Interviewer: The target is a phage tail assembly protein from Xanthobacter: MASTTITLDEPVLGHGGEIRTLTVREPKGHEFFEFGEPFSHARNPDGTIYSIEIDGVLKKYVAACVENAGEPELMRLCLADAMAVKDAVLGFFTGARLKNSAKSATS

The starting nanobody, numbered sequentially, is: QVQLQESGGGLVQPGGSLRLSCAASGFTFSTASMRWYRQAPGEEREFVAFINSSGKVTNYADSVKGRFTISRDNGKNTLYLQMNSLKPEDTAVYFCVAILDLVVVSWGQGTQVTVSS

Computed backbone of the complex, before any changes:
């Protein structure tokens, strides 16, 4: 299972001492079935497709996929570090979609 | 127009190094996440590396971890891949990919890397 390590700009204090890094694992298939998509697709007037984040769902993935910190520590992250955690989670979803598209491509 | 142009590929001996560049234009580079992919003849495109918009978050395929480093310079609108300890199995066309608003907005044309074997 893939994981991403984030070095915090501003370490936070956890129950076992200071946390300087967070480990974010790739979401599991059963979590996807339970929580759903962390973003939705929308259509521009010209017919092109773009994606909109669904904050309530993303929060569930953050809680599940950050392995070495709980909600108290996550709530104390500075903005830059919180955005990095979000980017790591969303990066796994974008990667999974690209992987599936690459398997069906014949070029 | 969104454009991505890879450069820096070439022929190198096993154990050698190359640095790939991907010049971006036509979109706000600093807000896009970026990826490197590679494709050997007859193979599917394979993930190599990921970097988020700020450069703070990176991730790598296991096959390149410890040997390759992804980086970006948002001031120059350029993505990089430093490739060290190159092996014959790294031979492929390397592509950069830009992702804006969680949607792929462009693929580069690719640059050939050949590790002589």
């Amino acid at each position: 299972m893939a994981s991403t390590t984030i070095t915090l700009d501003e370490p936070v204090l956890g129950h076992g001492g200071e946390i300087r890094t967070l480990t974010v694992r790739e979401p599991k298939g059963h979590e996807f079935f339970e929580f759903g998509e962390p973003f939705s697709h929308a259509r521009n007037p010209d017919g092109t497709i773009y994606s909109i984040e669904i904050d309530g769902v993303l929060k569930k993935y953050v809680a599940a996929c950050v392995e070495n910190a709980g909600e108290p520590e996550l709530m104390r992250l500075c903005l830059a570090d919180a955005m990095a955690v979000k980017d790591a989670v969303l990066g796994f979803f974008t990667g999974a979609r690209l992987k599936n598209s690459a398997k069906s491509a014949t070029s | 127009q969104v454009q991505l142009q890879e450069s820096g590929g070439g022929l190198v001996q096993p154990g050698g190094s190359l640095r790939l560049s991907c010049a971006a234009s036509g979109f706000t580079f600093s807000t896009a996440s970026m990826r490197w992919y590679r494709q050997a003849p007859g193979e599917e495109r394979e993930f190599v590396a990921f970097i988020n918009s700020s450069g703070k978050v990176t991730n790598y395929a296991d096959s390149v971890k410890g040997r390759f480093t992804i980086s970006r310079d948002n001031g120059k609108n350029t993505l990089y891949l430093q490739m060290n300890s190159l092996k014959p199995e790294d031979t492929a066309v390397y592509f950069c990919v830009a992702i804006l608003d969680l949607v792929v907005v462009s693929w580069g044309q690719g640059t050939q890397v050949t590790v002589s074997s």

Designer: All structures and outcomes here are computed predictions, untested by experiment.

Interviewer: How does K to A at position 56, in the binder's CDR2, look for binding?

Designer: Very poor; predicted binding deteriorates sharply. K56 forms salt bridges with the target's D9 and D81 and rests against A84. Alanine has neither the charge nor the reach, which may explain why no reliable complex emerges.

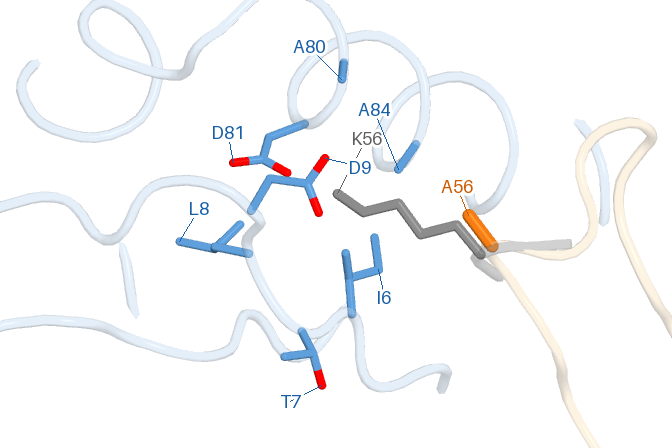
K to A at position 56 near target D9, D81 and A84, with old side chains gray, new ones orange and target residues blue. Dashes in these pictures mark polar contacts in a single prediction; the discussion ignores those that don't recur across predictions.

Interviewer: Imagine R to N at position 35, F to T at 50 and L to G at 102. How would affinity compare?

Designer: Far lower predicted affinity than the working design. R35 in CDR1 hydrogen-bonds to the target's G91 backbone, F50 in CDR2 covers that glycine, and L102 in CDR3 sits against target F39, S51 and L90. All three shrink together, so the blame cannot be divided.

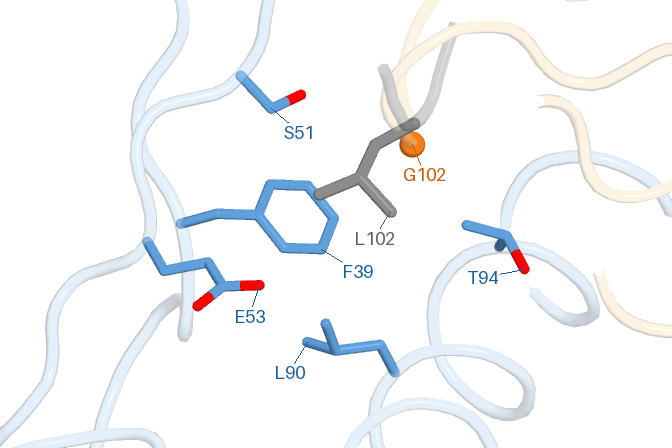
L to G at position 102, near target F39, S51 and L90.

Interviewer: Is the version with N to R at position 52 a better binder?

Designer: No, it is predicted to be much poorer. N52 in CDR2 hydrogen-bonds to the target's D87. Arginine could in principle pair with aspartate, but no dependable pose appears, perhaps because it is too long.

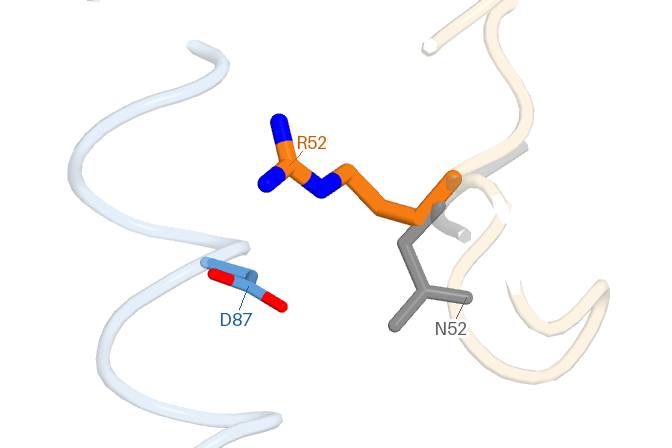
N to R at position 52, beside target D87.

Interviewer: Does N to H at position 52 weaken binding?

Designer: Yes, greatly, in the prediction. Histidine can donate a hydrogen bond, as asparagine does to target D87, yet the placement again becomes uncertain. I infer that space here is limited.

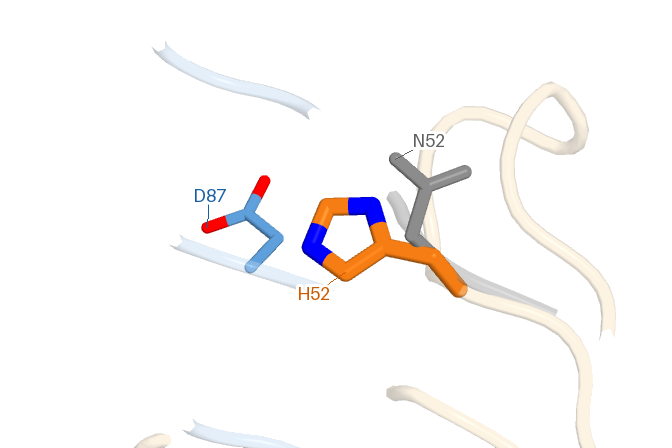
N to H at position 52, beside target D87.

Interviewer: How do S to P at position 53, K to R at 56 and N to D at 59 look?

Designer: Poor; modelled binding deteriorates. R56 keeps the salt bridges to target D9 and D81 and bonds to the backbone of T7 and A80. P53 grazes target D87, where serine had no stable contact, and D59, like asparagine, only brushes S3, T4 and F92. These contacts don't explain the decline.

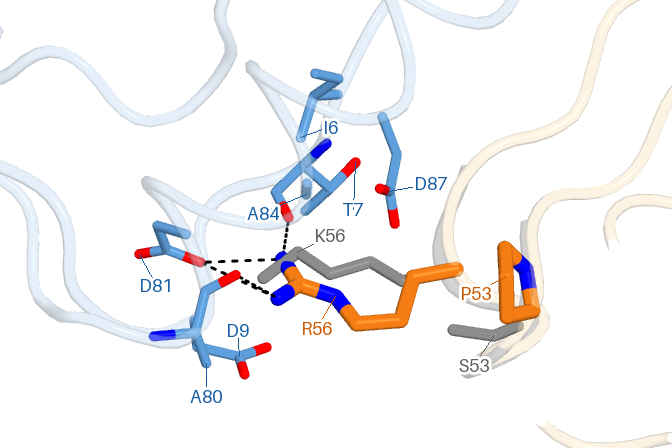
K to R at position 56 and S to P at 53, near target D9, D81 and D87.

Interviewer: Suppose we make N to E at position 52, I to Q at 99 and L to D at 102. What happens to affinity?

Designer: Predicted affinity is far lower, with no convincing complex. Glutamate would bring negative charge beside target D87. In CDR3, glutamine replaces an isoleucine lying against target T94, and aspartate faces a largely hydrophobic patch. Any of these could hurt.

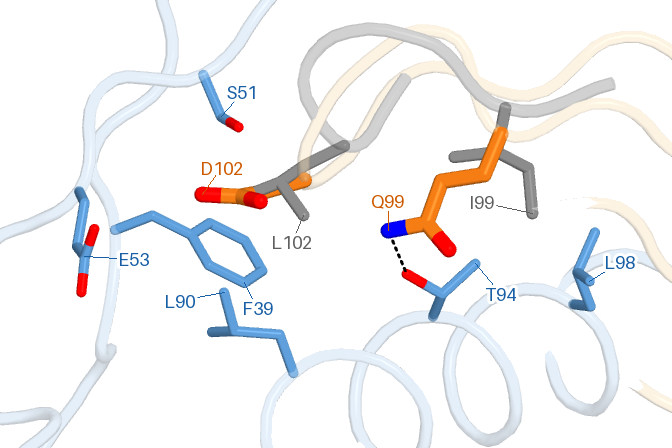
L to D at position 102 and I to Q at 99, near target F39, L90 and T94.

Interviewer: Does S to A at position 33 give a better binder?

Designer: No, they're predicted to be about on par. Neither residue at this CDR1 position holds a contact with the target, so the hydroxyl seems dispensable. The working design keeps serine.

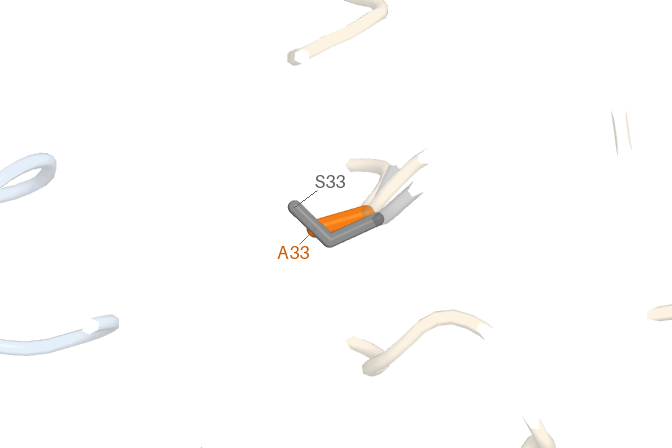
S to A at position 33, with no target residue close enough to draw.

Interviewer: Do F to Y at position 50, N to A at 59 and L to F at 102 weaken binding?

Designer: Yes, it is predicted to be much weaker, and the pose is unresolved. N59 offered little contact, but the added hydroxyl near target G91 or the larger ring near F39 might crowd the interface.

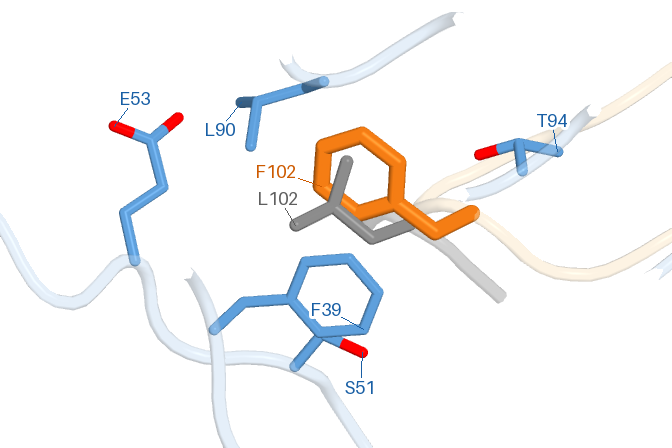
L to F at position 102, near target F39, S51 and L90.

Interviewer: How does K to M at position 56 look?

Designer: Very poor; computed binding falls steeply. Methionine is nearly as long as lysine and still touches target D81, but the salt bridges to D9 and D81 vanish. Together with alanine, this suggests that the charge matters.

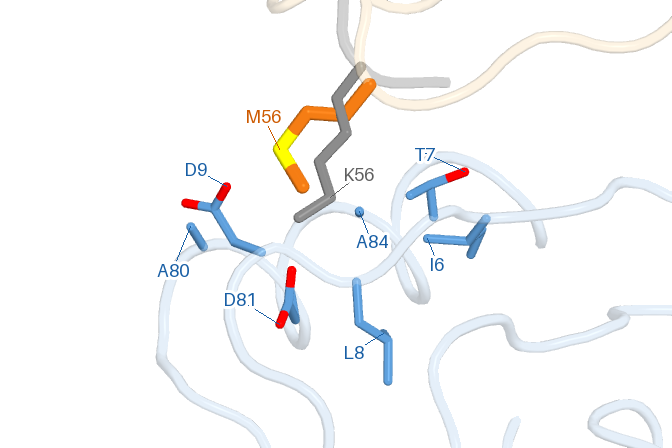
K to M at position 56, near target D9, D81 and A84.

Interviewer: Imagine N to S at position 52, D to E at 101 and L to I at 102. How would affinity compare?

Designer: Much lower, by prediction, with no trustworthy placement. Serine may fall short of target D87, glutamate lengthens a residue that skims S51, and isoleucine changes the shape presented to F39 and L90. Each looks mild, and none is isolated.

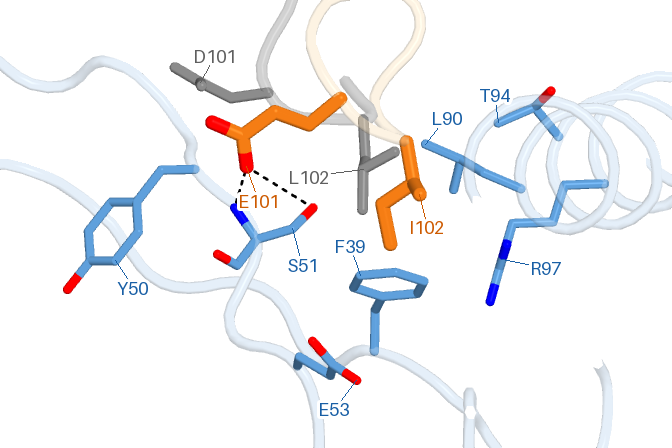
L to I at position 102 and D to E at 101, near target F39, Y50 and S51.

Interviewer: Is the binder better with R to M at position 35, K to T at 56 and L to F at 102?

Designer: No, it is predicted to be far poorer. The side chains that bond to target G91, D9 and D81 are gone, and the leucine against F39 becomes bulkier. Losing lysine alone might suffice.

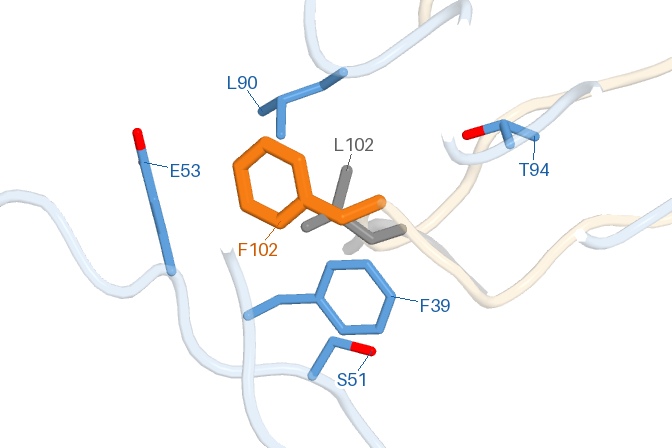
L to F at position 102, near target F39, L90 and T94.

Interviewer: Do F to Q at position 50, T to D at 58 and I to S at 99 make it weaker?

Designer: Yes, far weaker in the model, which finds no settled pose. Polar residues replace the hydrophobic cover over target G91 and T94, and a charge replaces the threonine near T4. Lost packing is a plausible cause.

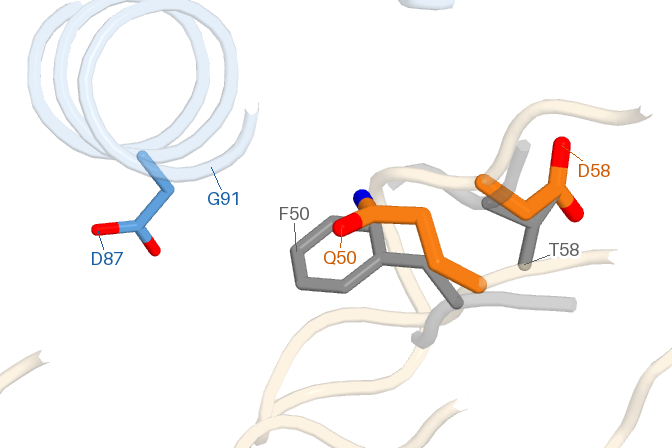
F to Q at position 50 and T to D at 58, with target D87 and G91.

Interviewer: How do F to N at position 50, N to H at 52 and K to L at 56 look?

Designer: Very poor; predicted binding drops heavily. This removes the ring over target G91 and the charge facing D9 and D81, and adds a histidine that was already damaging alone.

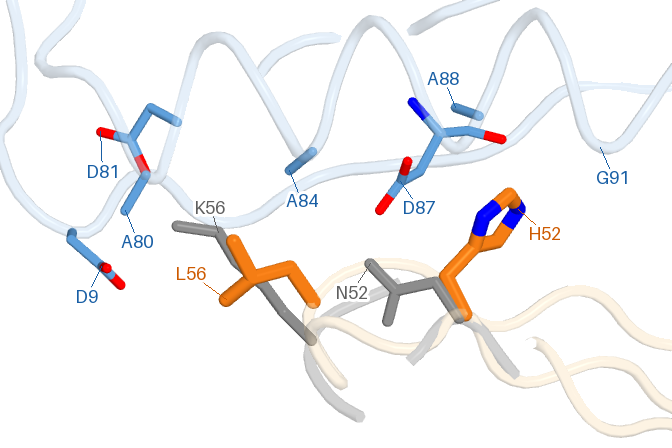
K to L at position 56 and N to H at 52, laid onto the earlier design's pose near target D9, D81 and D87.

Interviewer: What of affinity with R to T at position 35, K to T at 56 and V to R at 104?

Designer: It is predicted to be far lower, without a credible complex. The threonines are probably too short for target G91 and the acidic pair, while arginine puts charge where valine met the target's hydrophobic L98.

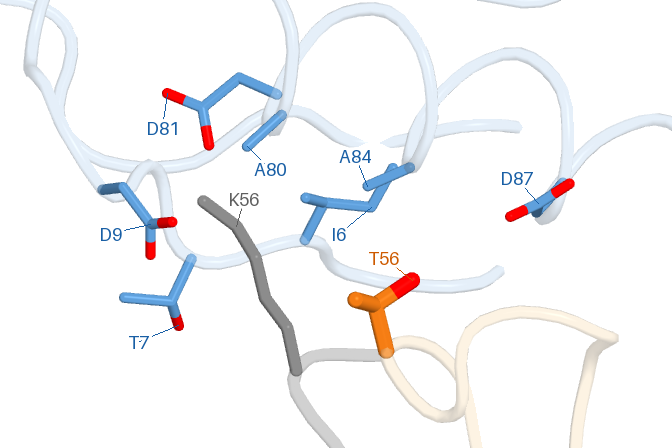
K to T at position 56, near target D9, D81 and A84.

Interviewer: Is the version with I to E at position 99, V to L at 103 and V to F at 105 better?

Designer: Yes, it is the better predicted binder and becomes the working design. E99 keeps the packing against target T94 and adds a hydrogen bond. V103 only grazed target I49, whereas L103 reaches F39, T94 and R97. F105 lies against target T94 and L98, where valine had no lasting contact.

Elsewhere in the binder, R35 gains a bond to target T94, V57 meets I6 and T58 forms a backbone bond to T4, though V104 leaves L98. Fuller coverage of the target's helix probably helps, but the credit is shared.

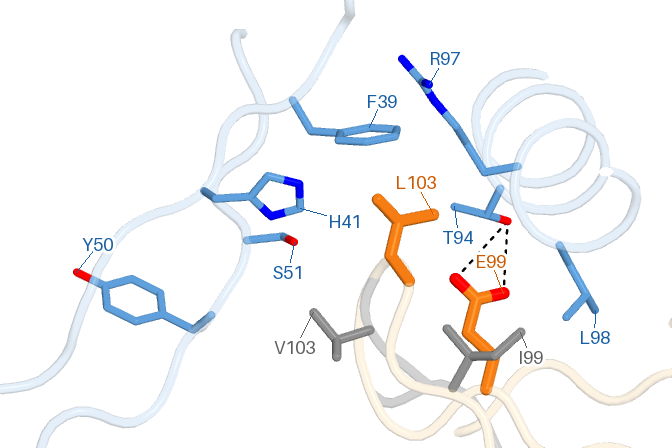
V to L at position 103 and I to E at 99, near target F39, T94 and R97.

Interviewer: Do F to R at position 50, N to S at 52 and N to M at 59 weaken binding?

Designer: No, predicted binding is stronger, and all three carry forward. R50 stays against target G91 and forms a salt bridge with D87, which S52 now hardly touches. M59 packs against target T4 and F92, turning a glancing polar contact into a hydrophobic one. The binder's D101 also bonds to target S51. This trial cannot separate their contributions.

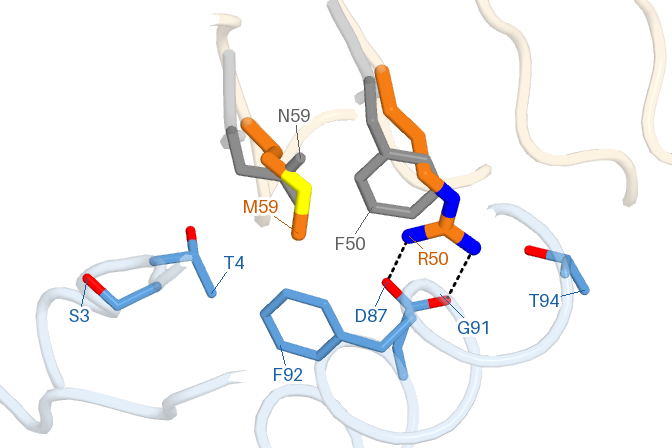
N to M at position 59 and F to R at 50, near target T4, D87, G91 and F92.

Interviewer: How do S to L at position 52, L to I at 102 and L to S at 103 look?

Designer: Very poor; modelled binding deteriorates markedly. L52 gains contact with target A84 and D87, but I102 loses L90, and S103 trades packing against F39, H41, S51 and R97 for a hydrogen bond to H41. The binder's T58 also loses its backbone bond to target T4. Thinner CDR3 packing or crowding at 52 could be responsible.

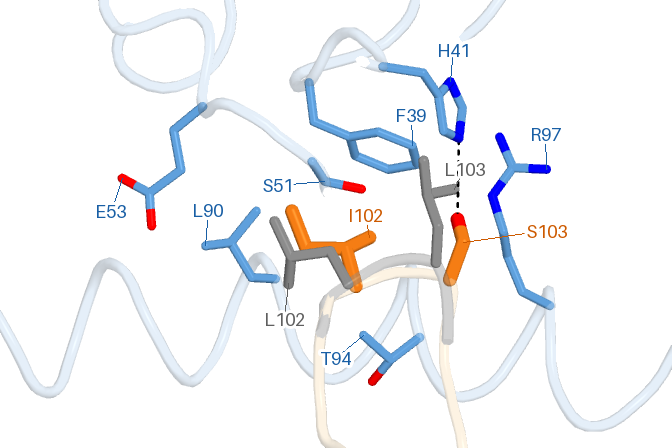
L to I at position 102 and L to S at 103, near target F39, H41 and L90.

Interviewer: Imagine only R to F at position 50. How would affinity compare?

Designer: Higher predicted affinity, so this becomes the working design. The salt bridge to target D87 disappears, but phenylalanine covers G91, the binder's M59 extends onto A88 and G91, and L103 regains contact with T94. A flat ring apparently suits the exposed helix surface at glycine better. The previous gain therefore probably came from S52, M59 or both.

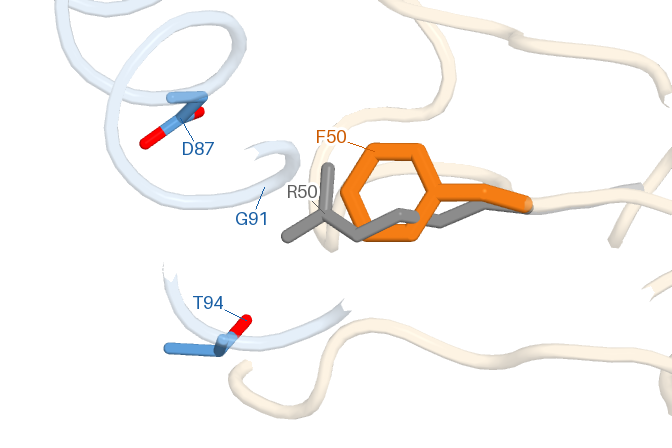
R to F at position 50, near target D87, G91 and T94.

Interviewer: Is it better with K to H at position 56, T to Y at 58 and E to T at 99?

Designer: No, it is predicted to be much poorer. H56 bonds to target T4 and T5 instead of pairing with D9 and D81. Y58 adds packing against target T4 and A88, but the binder's V57 loses I6, A84 and A88, and T99 gives up the bond to T94. Losing the charge at 56 is again a likely contributor.

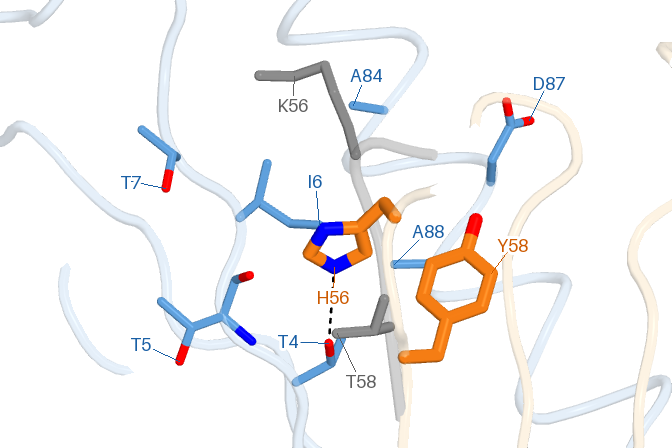
K to H at position 56 and T to Y at 58, near target T4, T5, I6 and A88.

Interviewer: Which design comes out best overall?

Designer: The one carrying N to S at position 52, N to M at 59, I to E at 99, V to L at 103 and V to F at 105. Its modelled interface is confident, and its predicted binding is far better than at the start: QVQLQESGGGLVQPGGSLRLSCAASGFTFSTASMRWYRQAPGEEREFVAFISSSGKVTMYADSVKGRFTISRDNGKNTLYLQMNSLKPEDTAVYFCVAELDLLVFSWGQGTQVTVSS

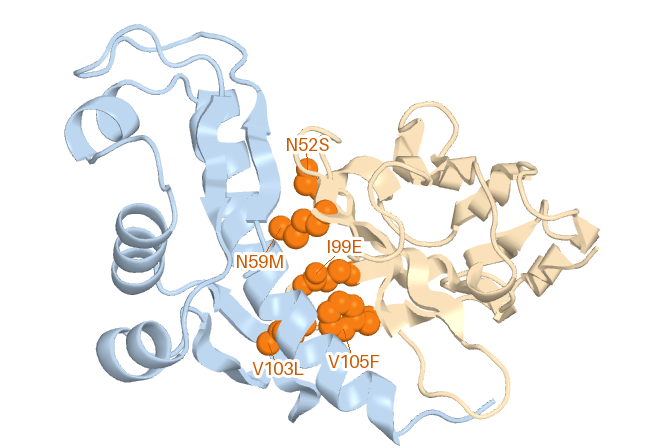
The final complex, target pale blue and binder pale orange, with side chains that differ from the start as orange spheres.

Interviewer: What does this target want from a binder?

Designer: The predictions favor lysine at binder position 56, facing target D9 and D81, and phenylalanine over arginine at 50, against G91. They also favor hydrophobic coverage: V57 against target I6, A84 and A88, M59 against T4 and F92, L102 and L103 around F39, and F105 against T94 and L98. R35 and E99 supply hydrogen bonds to the target's helix, and T58 a backbone bond to T4. Support for most of these comes from contacts and combined replacements.

The clearest things to avoid are an uncharged residue at 56 and a bulky one at 52, where serine or asparagine fits. Replacing L102 also fares badly in every combination tried, though it is never tested alone.